# A nanobody against a helix-turn-helix protein

The starting design is a 120-residue nanobody that sits against a patch of helices and loops on its target, a helix-turn-helix protein from Eubacteriales.

Starting nanobody: QVQLVESGGGMVQPGGSLRLSCAASGFAVGYNSMSWVRRAPGKGPEWVSTIFGRNGYIDYADSVKGRFTISRDNAKNTLYLQMNSLKPEDTALYYCAKMGFIPSNPFEYWGQGTQVTVSS

Target: MENKFASRLKILRMSHRMTQDQVANYLGASRQAIANYEHGKRECGIDSLIMLSDLFGVTVDYLVGHSDEKN

Backbone model:
Amino acid sequence: MENKFASRLKILRMSHRMTQDQVANYLGASRQAIANYEHGKRECGIDSLIMLSDLFGVTVDYLVGHSDEKN
Amino acid sequence: QVQLVESGGGMVQPGGSLRLSCAASGFAVGYNSMSWVRRAPGKGPEWVSTIFGRNGYIDYADSVKGRFTISRDNAKNTLYLQMNSLKPEDTALYYCAKMGFIPSNPFEYWGQGTQVTVSS
Repeated sequence: MENKFASRLKILRMSHRMTQDQVANYLGASRQAIANYEHGKRECGIDSLIMLSDLFGVTVDYLVGHSDEKN
Repeated sequence: QVQLVESGGGMVQPGGSLRLSCAASGFAVGYNSMSWVRRAPGKGPEWVSTIFGRNGYIDYADSVKGRFTISRDNAKNTLYLQMNSLKPEDTALYYCAKMGFIPSNPFEYWGQGTQVTVSS
């Protein structure tokens, strides 16, 4: 099964014209942590999922791949 | 149906101020990432500022930081750009845009634009 969190995070970041550093600063994480999320090497915690949902205006269900509906 | 209508442009002297408005319909401004983009004569589109999603995180192009302020009024479903200390370089057609989810084309919907001209 495709890692939808990794691909959806990358698509959302790029479509909103954000660098990995900008997302990292928003989450209080390192740029490498964002790179690891986007390459499917690590998953973020629940607090970061909520913050990403708020930042991009999408549901947590969409972010984690439970739903294809963004909102 | 999504519509964006910009207003508030005009002619102003260097150092002056203008406030642009963007009336939105068909979606909620407070739930979506919204941008201002400008197009100067003979140039391609230049991103100016974005207010992100529900929490309202804000980013600006370096060229406008400290002079421009993006904001929104969710009750009026309206996006604003307060432009202070205007320079001739700011002369452009200013567009309000709703951001989408396609990286190669991040601005899903555009308004018609409002002209800002800064000259003595």

Residues are numbered sequentially along each chain, without an antibody numbering scheme. The nanobody's CDR2 loop lies along the target's Asp54 and Leu55 and reaches its Gln22 and Tyr26. CDR3 covers the target from Ile11 to Arg17, while Ser33 in CDR1 hydrogen-bonds to the target's His16.

All structures and outcomes here are computed, with a prediction model's interface score giving each verdict in place of an experiment. Each step makes one mutation in the parent sequence, the best design so far, and is compared with it.

## Backbone and rings in CDR2 and CDR3

The binder's Gly53, in CDR2, has no side chain. What happens on mutating Gly53 to Phe?

Result: The mutation is predicted to be severely damaging. Glycine forms a backbone-to-backbone hydrogen bond with the target's Leu55, whereas the variant cannot be placed on the target with confidence. Backbones that approach this closely probably leave no room for a ring.

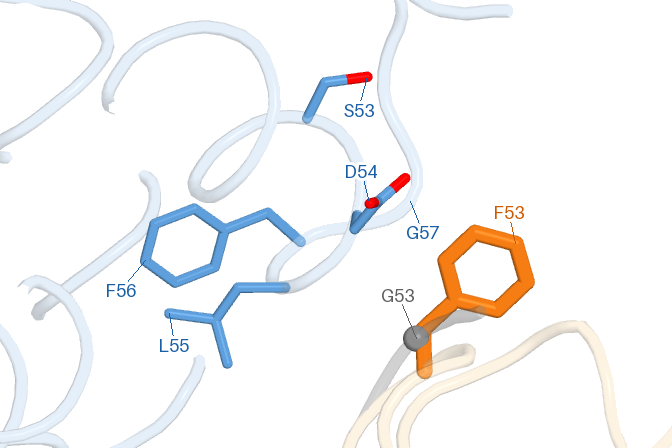
Gly53 to Phe, with the old residue in gray, the new one in orange and the target's Ser53 through Gly57 in blue. The close-ups each come from a single predicted structure, whose polar contacts are dashed; the text follows the consensus of the predictions, so the two can differ.

In CDR3, can a branched hydrophobic side chain stand in for an aromatic one, as in Phe101 to Ile?

Result: Predicted affinity falls, so Phe101 stays. Its ring rests against the target's Leu12, His16, Val58 and Lys70, and with isoleucine the binding arrangement becomes uncertain. A shorter side chain may be unable to span these separate parts of the target chain.

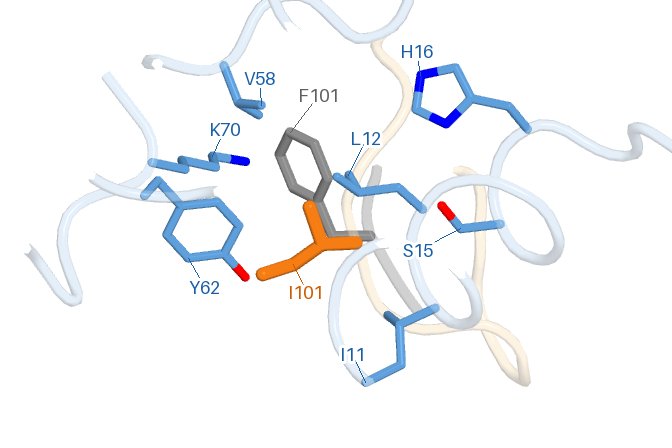
Phe101 to Ile, with target residues including Leu12, His16, Val58 and Lys70.

The binder's Pro106 lies near the target's positively charged Arg17. How does Pro106 to Asp fare?

Result: This variant is predicted to bind far worse. Proline lies against the target's Ser15 and Arg17, but aspartate yields no reliable complex in which to look for a salt bridge. Proline's ring restricts the backbone, so the mutation may cost both a contact surface and the shape of CDR3.

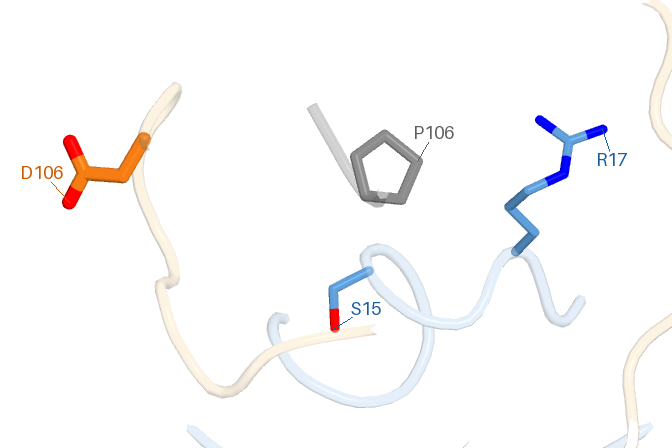
Pro106 to Asp, laid onto the parent's pose beside the target's Ser15 and Arg17.

What does Ile102 to Thr do, keeping a branched side chain in CDR3 but making it smaller and polar?

Result: It is predicted to be tolerated, with no clear gain, and is not carried forward. Either residue only grazes the target's Ser15, so there is probably little packing to lose. Elsewhere, the binder's Arg54 gains hydrogen bonds to the backbone of the target's Ser53 and Val58.

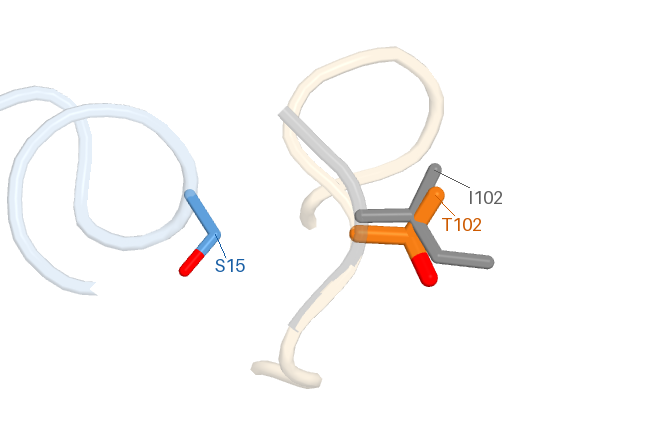
Ile102 to Thr near the target's Ser15.

Suppose the neighboring position becomes small and polar instead. What follows from Phe101 to Ser?

Result: The variant is inferior by the score. The ring that meets the target's Leu12, His16, Val58 and Lys70 is gone, and no trustworthy placement emerges. Since both isoleucine and serine fall short, this site appears to favor a broad aromatic surface.

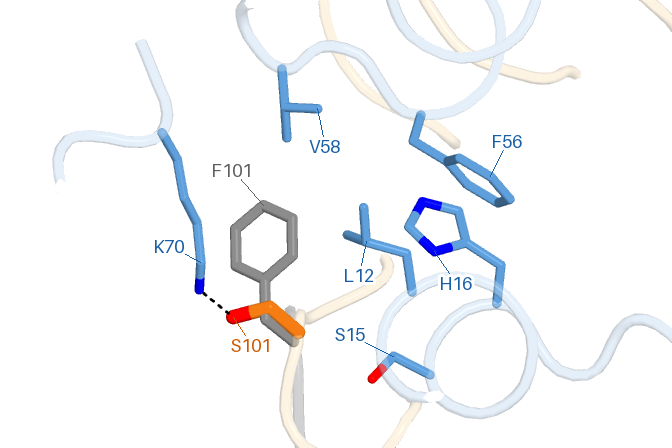
Phe101 to Ser, with target residues including Leu12, His16, Phe56, Val58 and Lys70.

In CDR2, Asn55 to Thr exchanges an amide for a hydroxyl and a methyl group. Does the exchange matter?

Result: Predicted binding is about the same, and the parent sequence stands. Asparagine hydrogen-bonds to the target's Tyr26 and touches its Asp54. Threonine gives up that bond but rests against both residues and the target's Leu55. Small shifts elsewhere add packing in CDR2 and remove some in CDR3, so gains and losses may cancel.

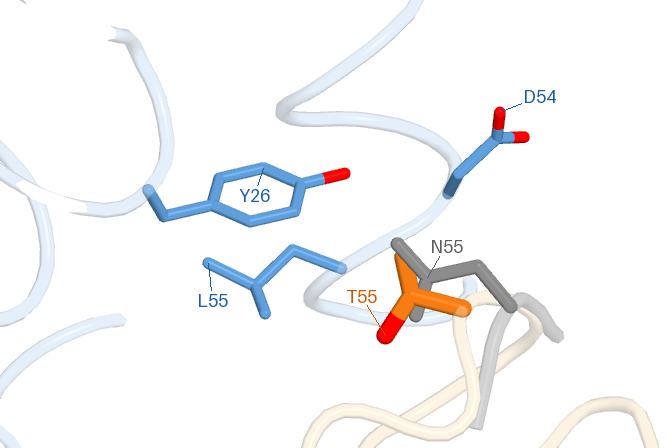
Asn55 to Thr beside the target's Tyr26, Asp54 and Leu55.

How does the middle of CDR3 respond to Pro103 to Ser, which frees the backbone and adds a hydroxyl?

Result: Predicted affinity falls steeply. Proline nestles against the target's Ile11 and Met14, while the serine variant has no dependable modelled position. Serine is likely a poor partner for these nonpolar side chains, and it may also loosen the loop.

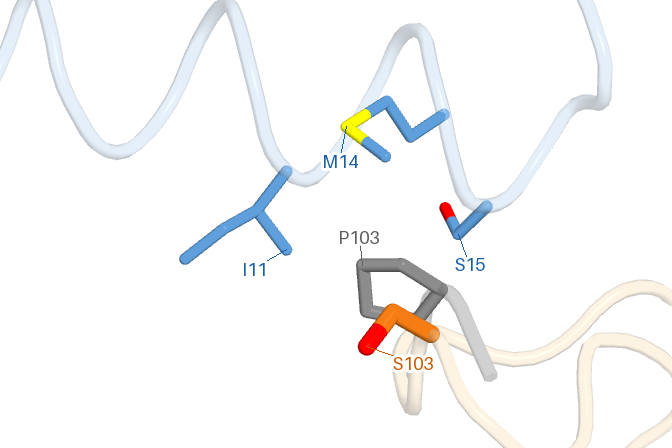
Pro103 to Ser with the target's Ile11, Met14 and Ser15.

## The rim and the patch around the target's Met18

Over in CDR1, what comes of adding a small side chain with Gly30 to Ser?

Result: The step is neutral by the score, and glycine stays. Neither residue keeps up any contact with the target, which fits the lack of effect. The binder's Arg54 again picks up hydrogen bonds to the backbone of the target's Ser53 and Val58, without evident benefit.

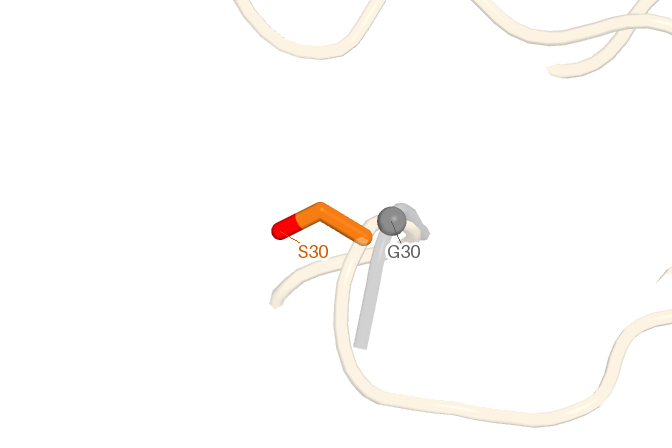
Gly30 to Ser, with no target residue close enough to be drawn.

Phe52 to Tyr puts a hydroxyl on a CDR2 ring. Which way, if any, does that move the design?

Result: The mutation is predicted to be tolerated, but offers no advantage and is not kept. Both rings lean on the target's His16, Met18 and Leu55, suggesting that the shared ring does the work. The same extra hydrogen bonds from the binder's Arg54 appear here too.

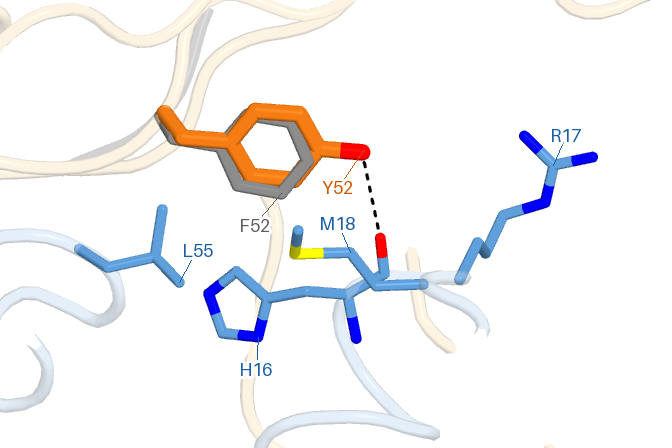
Phe52 to Tyr among the target's His16, Arg17, Met18 and Leu55.

What about placing a negative charge at the rim of the interface, with Ile102 to Asp in CDR3?

Result: Predicted affinity rises, and Asp102 enters the parent sequence. Like isoleucine, it only brushes the target's Ser15. The binder's Arg54 gains packing against the target's Asp54, plus the hydrogen bonds already seen in neutral steps. The contacts at position 102 do not explain the gain, though a charged residue may suit a partly exposed site better than a hydrophobic one.

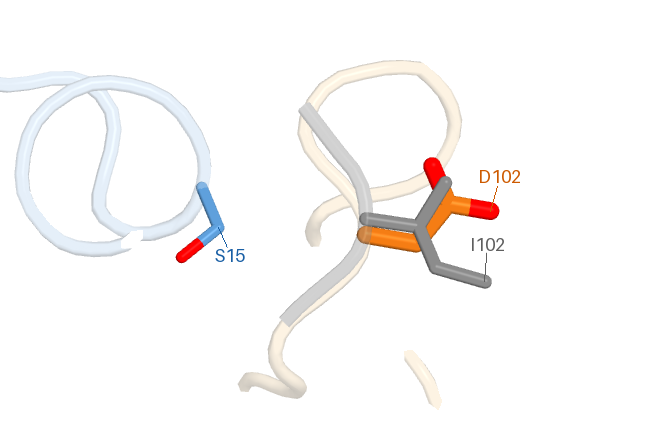
Ile102 to Asp near the target's Ser15.

## Beside the target's Gly57 and Ser15

Glutamine is long and polar but uncharged. How does the binder fare with Arg54 to Gln?

Result: It is predicted to bind worse, so arginine stays. Arginine lies against the target's Asp54 and forms a salt bridge with it, while hydrogen-bonding to the target's Ser53 side chain and the backbone of Ser53 and Val58. Glutamine retains only the backbone-to-backbone bond with Asp54. Both charge and reach probably matter here.

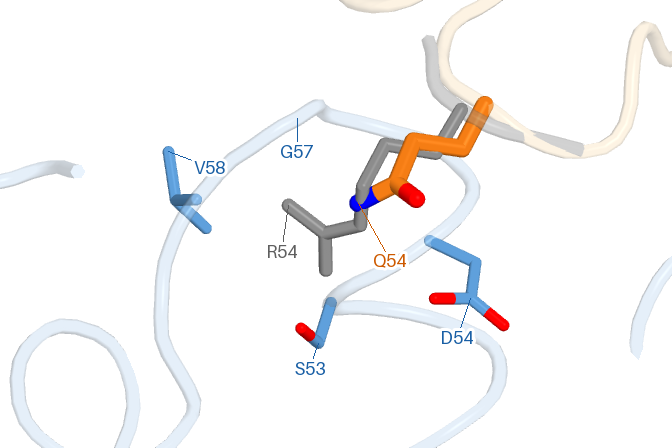
Arg54 to Gln with the target's Ser53, Asp54, Gly57 and Val58.

Tyr31 to Ser removes a large ring from CDR1 while keeping a hydroxyl. What is the effect?

Result: The mutation is predicted to be advantageous, and Ser31 joins Asp102 in the parent sequence. Both tyrosine and serine make only glancing contact with the target's Gly57, but the binder's Arg54 now settles against that glycine. Less bulk may let the neighboring loop sit more comfortably, although the contacts offer little evidence.

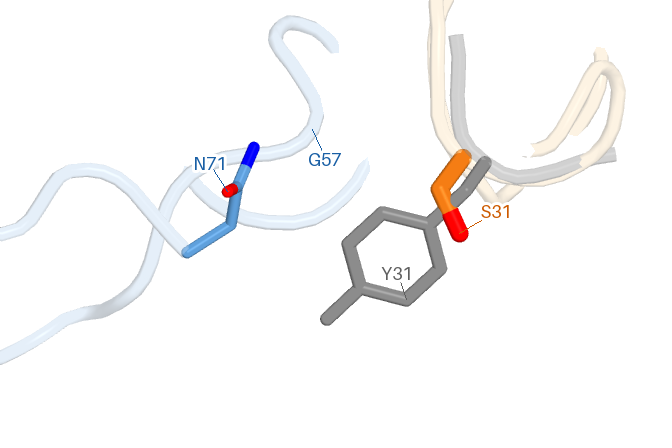
Tyr31 to Ser near the target's Gly57 and Asn71.

What if the binder's position 102 has no side chain at all, as in Asp102 to Gly?

Result: The variant is far inferior by the score, and Asp102 remains. Aspartate hardly reaches the target's Ser15, yet with glycine the whole complex becomes uncertain. Isoleucine, threonine and aspartate all support a defined pose, so glycine's flexibility is a plausible cause: it may unsettle the flanking Phe101 and Pro103.

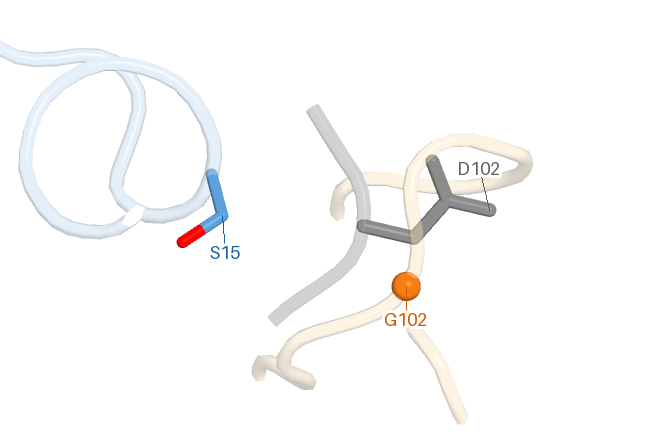
Asp102 to Gly, laid onto the parent's pose near the target's Ser15.

## CDR1 and CDR2 around the target's Asp54 and Tyr26

Asn55 to Ser shortens a polar side chain in CDR2. How does it compare with the parent sequence?

Result: Serine is predicted to give better binding and is carried forward. It loses asparagine's hydrogen bond to the target's Tyr26, stays in contact with Tyr26 and Asp54, and adds a backbone-to-backbone bond with Asp54. Elsewhere, the binder's Tyr57 reaches the target's Met18, and its Arg54 leaves the target's Gly57. The smaller side chain may let the two backbones draw closer.

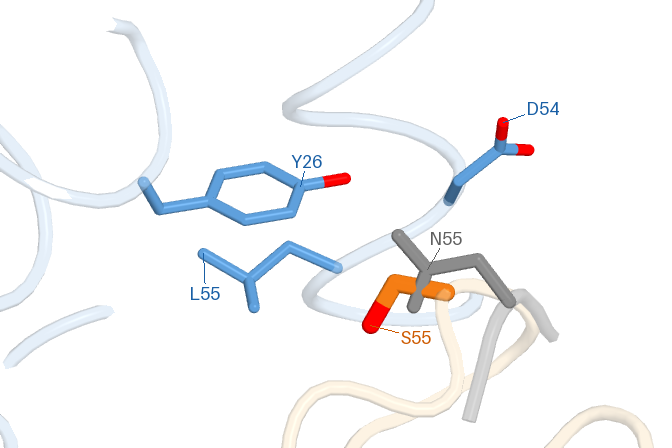
Asn55 to Ser beside the target's Tyr26, Asp54 and Leu55.

Does it matter if CDR1 loses a hydroxyl through Ser31 to Ala?

Result: Predicted affinity is essentially unchanged, and serine stays. Alanine skims the target's Gly57 just as serine does, while the binder's Ser55 adds a contact with the target's Leu55. Serine's advantage over tyrosine therefore seems to come from its small size.

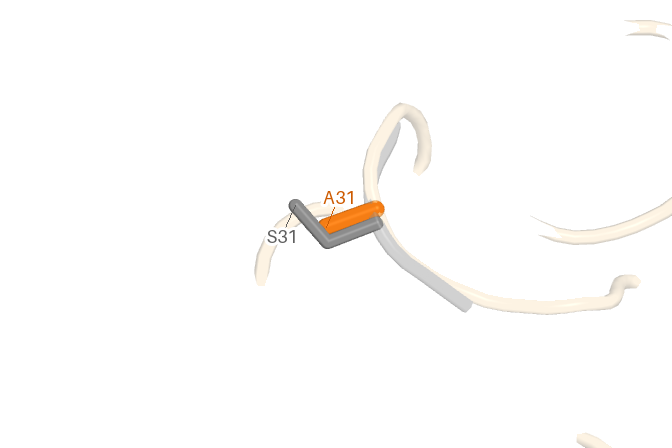
Ser31 to Ala, with no target residue near enough to be drawn.

What happens when CDR2 takes a compact hydrophobic residue, with Arg54 to Val?

Result: The prediction is a large loss of affinity. Valine still touches the target's Asp54 and keeps the backbone bond to it, but the salt bridge and the hydrogen bonds to the target's Ser53 and Val58 disappear. Glutamine loses these too, which points to arginine's charged tip as the important feature.

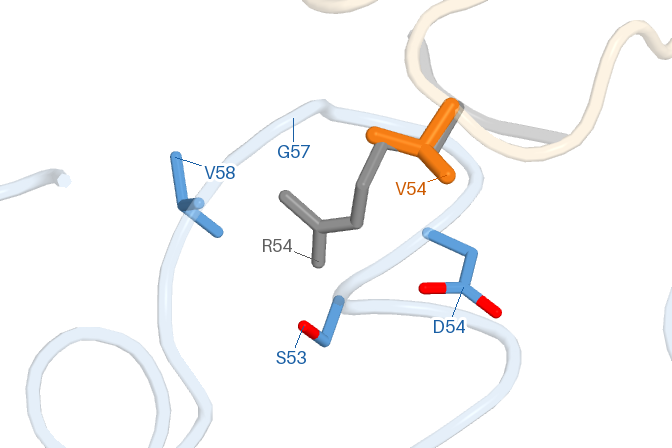
Arg54 to Val with the target's Ser53, Asp54, Gly57 and Val58.

Ser55 to Ile offers more nonpolar surface to the target's Tyr26 and Leu55. How does the design respond?

Result: The mutation is predicted to be highly damaging, so Ser55 stays. Serine fits against the target's Tyr26 and Asp54 and shares a backbone bond with the latter, whereas the isoleucine variant cannot be positioned reliably. Threonine is also branched and roughly matches asparagine, so isoleucine's greater nonpolar bulk is a likelier cause than branching alone.

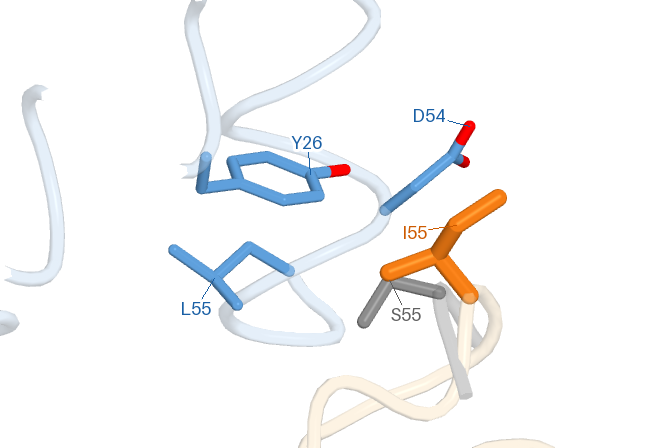
Ser55 to Ile beside the target's Tyr26, Asp54 and Leu55.

What does a larger aromatic side chain do in CDR2, with Tyr57 to Trp?

Result: The two designs are about level by the score, and tyrosine is retained. Tryptophan keeps the contacts with the target's Met18, Tyr26 and Leu55 and extends to its Gln22. The site seems to have room for the larger ring without rewarding it.

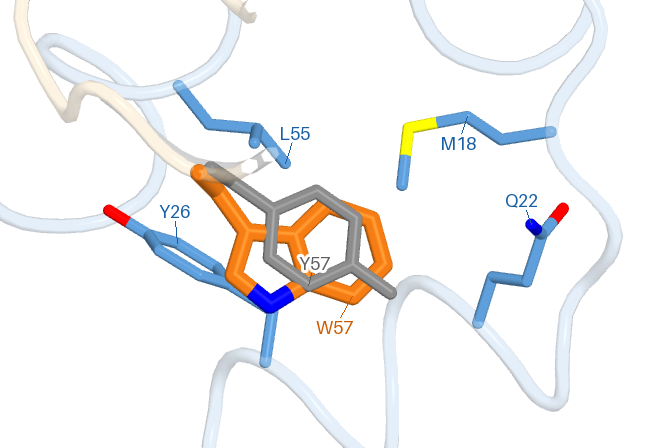
Tyr57 to Trp among the target's Met18, Gln22, Tyr26 and Leu55.

## The whole interface

The best design carries Tyr31 to Ser, Asn55 to Ser and Ile102 to Asp. It is predicted to bind far better than the starting design, and its interface is modelled with confidence.

Best sequence: QVQLVESGGGMVQPGGSLRLSCAASGFAVGSNSMSWVRRAPGKGPEWVSTIFGRSGYIDYADSVKGRFTISRDNAKNTLYLQMNSLKPEDTALYYCAKMGFDPSNPFEYWGQGTQVTVSS

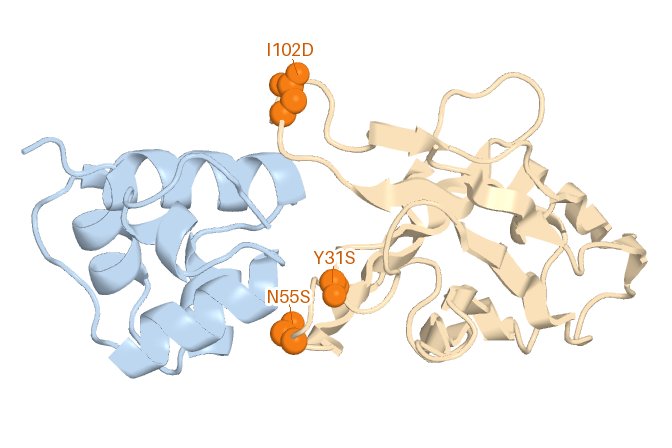
The whole complex, with the target in pale blue, the binder in pale orange and the side chains that differ from the start as orange spheres.

What does this target want from a binder? In CDR2, the predictions favor a close approach to the backbone of the target's Asp54 and Leu55, with glycine at binder position 53 and a small serine at 55. Between them, arginine supplies a salt bridge and hydrogen bonds. Aromatic residues at binder positions 52 and 57 cover the target's Met18 and Leu55, with some freedom in the choice of ring.

In CDR3, they favor Phe101 against the target's Leu12, His16 and Val58, Pro103 against its Ile11 and Met14, and Pro106 against its Arg17. At the rim, they prefer aspartate at binder position 102 and a small residue at 31. The binder's Ser33, Asp59, Met99 and Phe107 also contact the target, but no step tests them.

The predictions argue against nonpolar bulk at binder positions 53 and 55, against giving up Arg54 or the ring of Phe101, and against mutations likely to loosen CDR3, whether by replacing a proline or by putting glycine at 102.